Scientist: The target is a ClpS core domain-containing protein from the diatom group Coscinodiscophyceae, possibly just one domain of it. The binder is a nanobody, numbered sequentially along its chain.

Target sequence: MTLSAGPAVLDKPATKKEEKVDKEAKKESAGAKSKGWAVRLYNDPMNKREFVARCLTEVCGLNDGSAYQVMMAAHQFGRSVIGNYHLEMAELYRDQLTEHGLVVDMVPLDDE

Starting nanobody: QVQLQESGGGLVQAGGSLRLSCAASGHTFSLNDMGWFRQAPGKEREFVGAITLKGGFTSYADSVKDRFTISRDNAKNTVYLEMNNLKPEDTAVYYCAALEEDWLDLDPEENYDYWGQGTQVTVSS

Here is the predicted structure of the unmutated complex.
């Protein structure tokens, strides 16, 4: 069973503050216009490739070829970009991938 | 149970080439990644490179990148290490290794389940 329900966004968002309830208005009024966030996979000797590939495909929607490229780059270079996402989606993917046991982070893209 | 047998080692002059083979036998259906390690006298065994079963992705140690090439023939359960532009520093016993799991990280030697007896490669100056 794949996670085909689009808004797993509600899974465990950091909905801790009311000031973040109105996502659309918050982004417009925050003034810090984010160009997006890179979610990155780190190499980890405790993870297996088919498990990681399934996580990337089912959580982030990567196809098999892209998932393998991400994994092999993480092995080769220590980390690899899974993809670039809007803040809420990046947080969701980061949280869901971490819950599955992957070593991931997210970094803003507007500070090249 | 899987057995690995290396062949193709020997003496070669610096700048030369050598091709190692490693044939797997036994319960080879269970194998996934195969790779090469080497150990020079008085040094720790080090990763040389490996190749995955699915996709045939290769990974190499920086010291051999662009000089060594790993390939495999899945029908023969054999992995090859093609070594070009050999240097005296490449002198070592070369070990074939194989594993059943598909660990993301290919270079930790502790992940490999099966090991060959090794073949000596000596590069003279």
């Amino acid at each position: 069973m794949t996670l085909s329900a689009g808004p797993a966004v509600l899974d465990k968002p950091a909905t801790k503050k009311e000031e973040k309830v109105d996502k659309e208005a918050k982004k417009e009024s925050a003034g810090a216009k984010s160009k997006g966030w890179a979610v990155r996979l780190y190499n980890d000797p405790m993870n297996k490739r088919e498990f990681v590939a399934r996580c990337l495909t089912e959580v982030c929607g990567l196809n098999d070829g892209s998932a393998y490229q991400v994994m092999m780059a993480a092995h080769q270079f220590g980390r690899s970009v899974i993809g670039n996402y809007h803040l809420e989606m990046a947080e969701l993917y980061r949280d869901q991938l971490t819950e599955h046991g992957l070593v991931v982070d997210m970094v803003p893209l507007d500070d090249e | 149970q899987v057995q690995l047998q290396e062949s193709g080692g020997g003496l070669v002059q610096a700048g030369g080439s050598l091709r190692l083979s490693c044939a797997a036998s036994g319960h080879t259906f269970s194998l996934n990644d195969m790779g090469w390690f080497r150990q020079a006298p008085g040094k720790e065994r080090e990763f040389v490179g490996a190749i995955t079963l699915k996709g045939g992705f290769t990974s190499y140690a920086d010291s051999v990148k662009d000089r060594f090439t790993i390939s495999r023939d899945n029908a023969k359960n054999t992995v090859y290490l093609e070594m070009n532009n050999l240097k005296p520093e490449d002198t070592a016993v070369y070990y074939c290794a194989a594993l059943e799991e598909d660990w993301l990280d290919l270079d930790p030697e502790e992940n490999y389940d099966y090991w060959g007896q090794g073949t000596q490669v000596t590069v003279s100056s």

What is the site like?

Colleague: It spans the target's strand residue Tyr42, a loop from Asn43 to Lys48, and helical residues Arg49, Glu50, Val52, Tyr68, Gln69, Met71, Met72, His75 and Gln76. All the structures and binding effects we discuss are computed, not measured.

Scientist: The starting nanobody has no reliable pose, so Gly55 in its CDR2 has no contacts to describe. Is Gly55Glu predicted to strengthen or weaken binding?

Colleague: Predicted to strengthen it, making this the best design so far. Glu55 rests against target Tyr68. A side chain here may give the loop a foothold that glycine cannot.

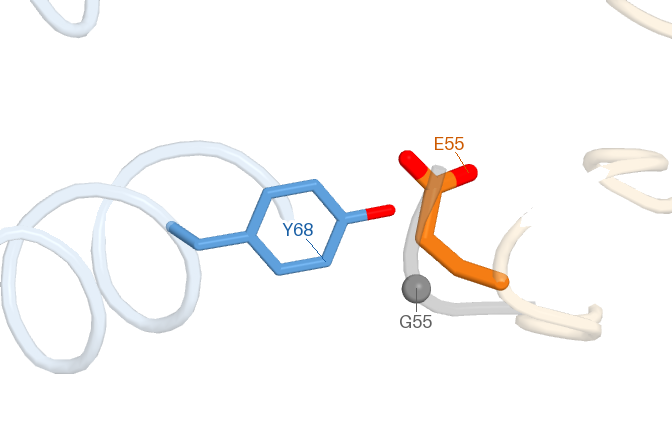
Gly55Glu beside target Tyr68, with old side chains in gray, new ones in orange and target residues in blue. Here and below, any dashes link polar atoms that lie close in one sampled model; the discussion ignores those that don't recur across predictions.

Scientist: Asn111 in CDR3 grazes target Pro45. What does Asn111His do to binding?

Colleague: It weakens predicted binding, so Asn111 stays. The variant has no dependable pose, and losing so faint a contact does not explain why.

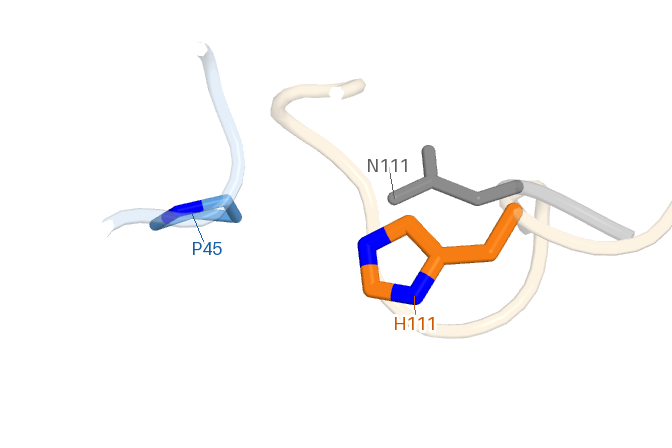
Asn111His near target Pro45, with the variant laid onto the earlier design's pose.

Scientist: Asp102 in CDR3 packs against target Arg49, with a hydrogen bond between their backbones. It also bonds to the backbone of target Glu50, despite their like charges. How does Asp102Ile change binding?

Colleague: It erodes predicted binding severely, and no convincing pose remains. Isoleucine removes the charge clash, but its side chain cannot hydrogen-bond. Aspartate's polar anchoring probably outweighs the repulsion.

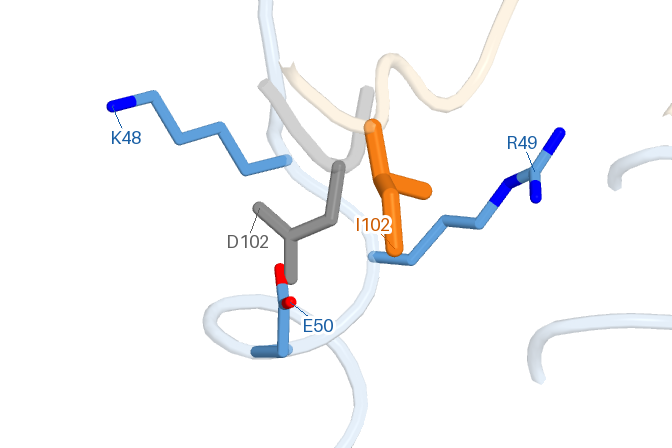
Asp102Ile with target Lys48, Arg49 and Glu50.

Scientist: Phe57 in CDR2 lies against target Met72. Is Phe57Ile expected to be affinity-enhancing or affinity-reducing?

Colleague: Expected to be neither, so Phe57 is kept. Ile57 meets target Met72 and Gln76. Binder Trp103 gains packing with target Asn47, while binder Leu104 gains packing with Asn43 and a backbone hydrogen bond to His75. Binder Ser59 loses its bond to His75. These shifts may cancel, and either hydrophobic side chain seems able to cover the methionine.

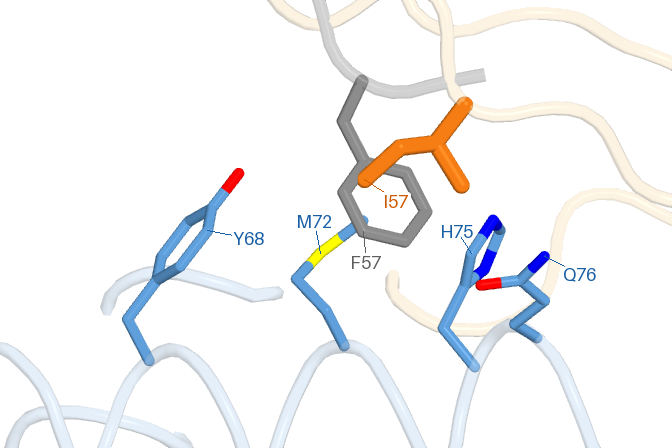
Phe57Ile with target Tyr68, Met72, His75 and Gln76.

Scientist: In the best design so far, CDR2's Ser59 hydrogen-bonds to target His75. Is Ser59Asn predicted to strengthen or weaken binding?

Colleague: Predicted to weaken it greatly, leaving no reliable pose. Asparagine can hydrogen-bond too, but may be too large for the space.

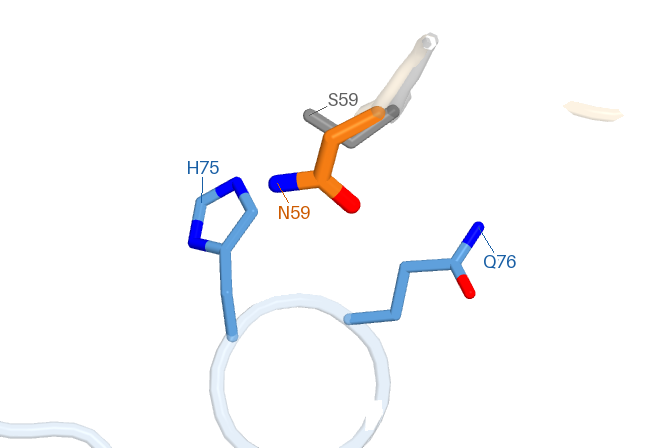
Ser59Asn near target His75 and Gln76, with the variant laid onto the earlier design's pose.

Scientist: What does Ser59Asp do in place of that same serine and its bond to target His75?

Colleague: It sharply weakens predicted binding, again with no settled pose. The neutral amide and the similarly sized acid both fare badly, which suggests size or geometry matters more than charge. Ser59 stays.

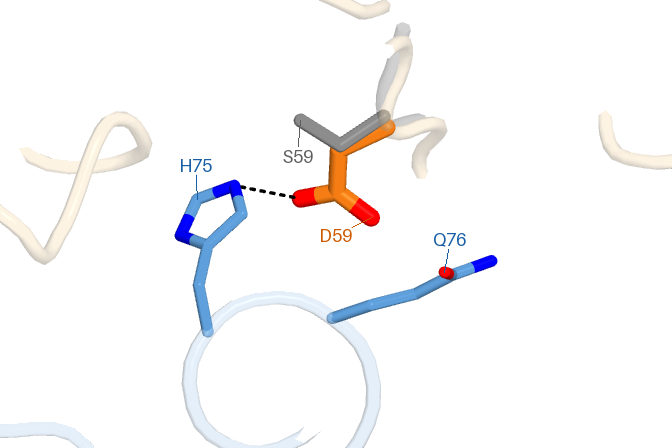
Ser59Asp with target His75 and Gln76.

Scientist: Binder Glu55 rests on target Tyr68. How does Glu55Ile change binding?

Colleague: It erodes predicted binding badly, and the pose becomes uncertain. Isoleucine could in principle pack against a ring, so glutamate's polar tip or flexible reach may be what counts.

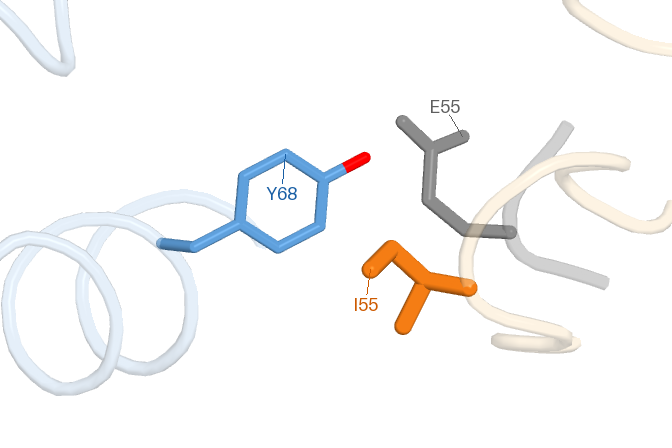
Glu55Ile beside target Tyr68.

Scientist: Back to binder Asn111 and its light touch on target Pro45. Is Asn111Arg expected to enhance or reduce affinity?

Colleague: Expected to reduce it, with no trustworthy pose. A long, positively charged side chain may suit this loop poorly, though the contacts offer no clear cause.

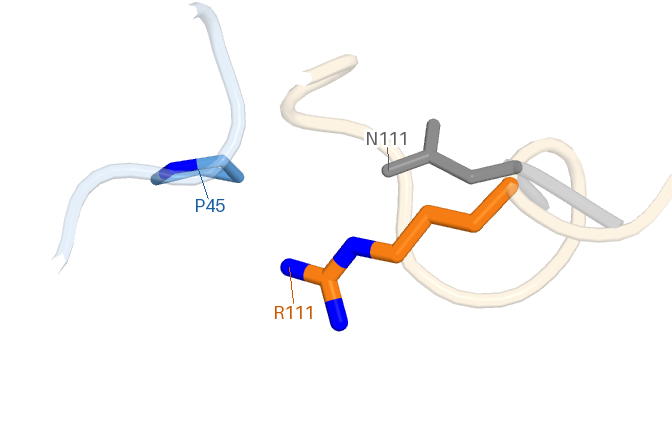
Asn111Arg near target Pro45, with the variant laid onto the earlier design's pose.

Scientist: Leu104 in CDR3 packs against target Arg49 and Met71, and its backbone bonds to that of target Asn47. Is Leu104Asn predicted to strengthen or weaken binding?

Colleague: Predicted to weaken it greatly, with no well-defined pose left. Asparagine has the same backbone groups, so the likely loss is leucine's hydrophobic fit against the methionine and the arginine's stalk.

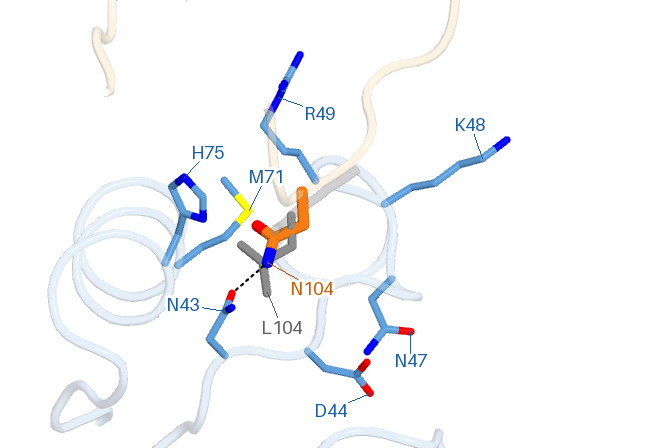
Leu104Asn with target Asn43, Asp44, Asn47, Lys48, Arg49, Met71 and His75.

Scientist: Leu99 in CDR3 makes no lasting contact with the target. What does Leu99Ala do?

Colleague: It strengthens predicted binding, and Gly55Glu + Leu99Ala becomes the best design so far. Ala99 also stays clear of the target, and binder Leu104 loses its packing with target Arg49. The contacts don't explain the gain, though a smaller residue might let CDR3 settle more comfortably.

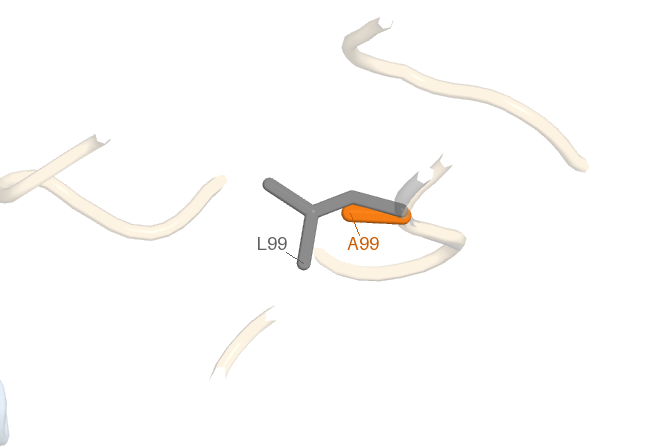
Leu99Ala, with no target residue close enough to draw.

Scientist: Leu106 in CDR3 packs against target His75 and bonds to it through its own backbone. How does Leu106Val change binding?

Colleague: It erodes predicted binding severely. Val106 still touches His75, and binder Leu104 regains target Arg49, but the backbone bond is gone. The shorter valine, branched close to the backbone, may seat the loop less well.

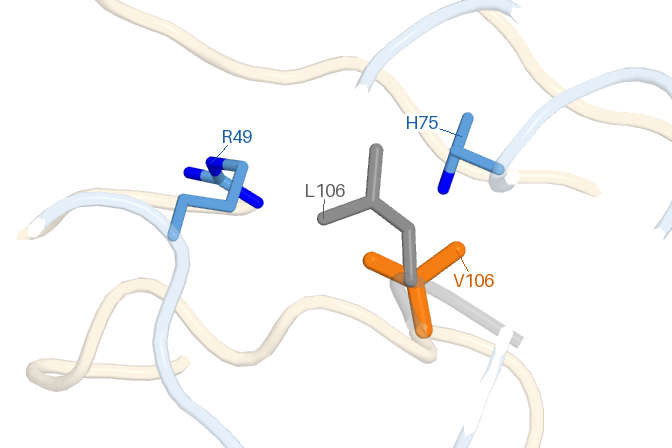
Leu106Val with target Arg49 and His75.

Scientist: Asp105 in CDR3 hydrogen-bonds to target Asn43 and packs against Asn43 and Pro45. Is Asp105Asn expected to enhance or reduce affinity?

Colleague: Expected to reduce it, so Asp105 stays. Asn105 keeps the same contacts, which leaves the drop unexplained by them. The negative charge may strengthen the hydrogen bond or help shape the loop.

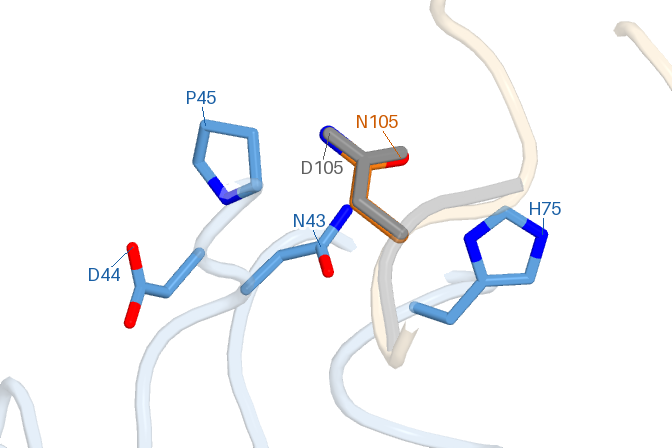
Asp105Asn with target Asn43, Asp44, Pro45 and His75.

Scientist: Binder Ser59 still hydrogen-bonds to target His75. Is Ser59Ala predicted to strengthen or weaken binding?

Colleague: Predicted to weaken it. Ala59 only brushes target His75 and Gln76. Unlike the larger replacements it preserves a pose, so smallness probably allows the fit and serine's hydroxyl adds to it.

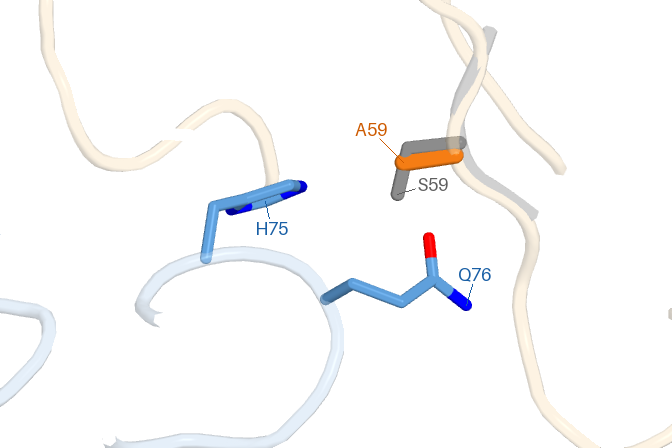
Ser59Ala with target His75 and Gln76.

Scientist: Binder Glu55 now only grazes target Arg49 and Tyr68. What does reverting it with Glu55Gly do?

Colleague: It weakens predicted binding, so Glu55 is retained. Gly55 has no persistent target contact. Binder Lys54 gains a backbone hydrogen bond to target Tyr68, and binder Asp105 bonds to target His75, but these apparently don't compensate. Glutamate seems to contribute more than its faint contacts suggest.

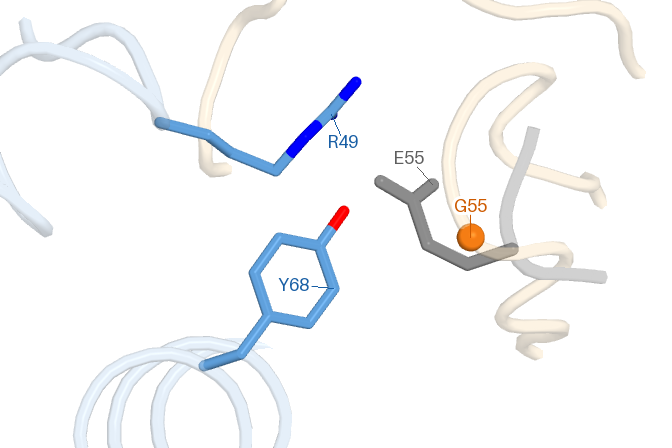
Glu55Gly with target Arg49 and Tyr68.

Scientist: Asp107 in CDR3 just brushes target His75. How does Asp107Glu change binding?

Colleague: It boosts predicted binding, and joins Gly55Glu + Leu99Ala in the best design so far. Glu107 touches His75 just as lightly, so no new contact accounts for this. The longer side chain may place the same charge more favorably.

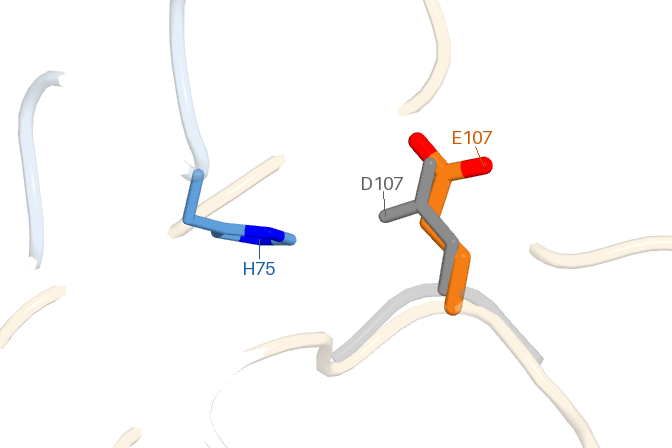
Asp107Glu near target His75.

Scientist: In this design, binder Asn111 still grazes target Pro45. Is Asn111His expected to enhance or reduce affinity here?

Colleague: Expected to enhance it, so it enters the best design so far. His111 packs against Pro45 and hydrogen-bonds to its backbone. The same mutation was unfavorable before Leu99Ala + Asp107Glu. One or both may position CDR3 so the histidine can reach, but no variant separates their roles.

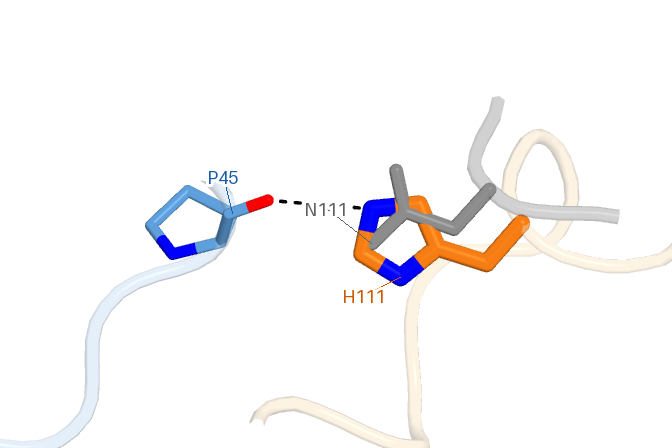
Asn111His beside target Pro45.

Scientist: Binder Glu55 now both packs against target Tyr68 and hydrogen-bonds to it. Is Glu55Phe predicted to strengthen or weaken binding?

Colleague: Predicted to weaken it greatly. Phe55 keeps the packing but cannot form the bond. Binder Leu104 gains packing with target His75, but binder Ser59 loses its bond there, and binder Glu101 and Trp103 lose their packing with target Lys48 and Met46, respectively. The ring seems to shift the wider interface. As with isoleucine, hydrophobic bulk appears a poor substitute for a flexible, polar side chain.

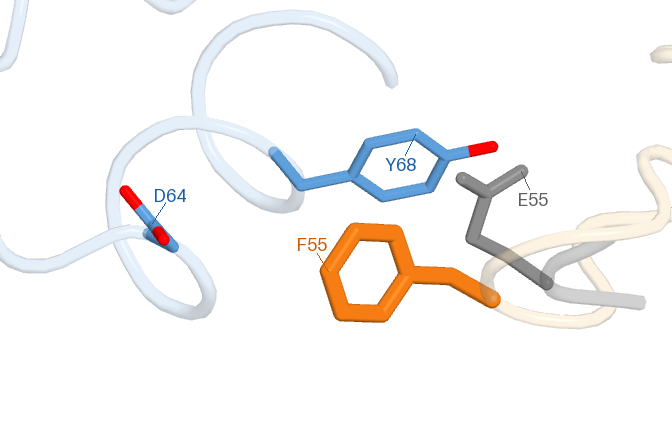
Glu55Phe with target Asp64 and Tyr68.

Scientist: Which design is best overall?

Colleague: The one carrying Gly55Glu + Leu99Ala + Asp107Glu + Asn111His. It has a confidently modelled interface and is predicted to bind far better than the start.

Final nanobody: QVQLQESGGGLVQAGGSLRLSCAASGHTFSLNDMGWFRQAPGKEREFVGAITLKEGFTSYADSVKDRFTISRDNAKNTVYLEMNNLKPEDTAVYYCAAAEEDWLDLEPEEHYDYWGQGTQVTVSS

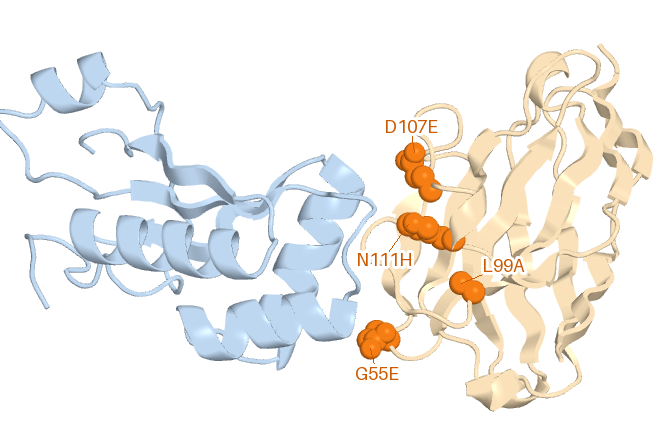
The final complex, with the target in pale blue, the binder in pale orange and side chains that differ from the start as orange spheres.

Scientist: So what does this target want from a binder?

Colleague: The predictions favor a CDR3 that follows the target's loop into the adjoining helix. Binder Asp102 and Leu104 make backbone bonds to target Arg49 and Asn47. Position 102 prefers aspartate for its bond to the Glu50 backbone, and 104 a hydrophobic side chain against Met71 and Arg49. Binder Asp105 bonds to target Asn43 and His75 and does best charged, while Leu106 covers His75.

In CDR2, they favor glutamate at 55 for target Tyr68, a hydrophobic residue at 57 for Met72, and a small hydroxyl at 59 for His75. Alanine at 99 and glutamate at 107 help for unclear reasons, and with both present, histidine at 111 suits target Pro45.

Other modelled contacts were never tested by mutation. Binder Asp33 and Glu101 form salt bridges with target Arg49 and Lys48, respectively. Binder Trp103 packs against target Met46 and Lys48, and binder Thr52 bonds to target Tyr68.

The predictions disfavor glycine or hydrophobic bulk at binder position 55, larger residues or loss of the hydroxyl at 59, isoleucine at 102, asparagine at 104 or 105, valine at 106 and, in the one setting tried, arginine at 111.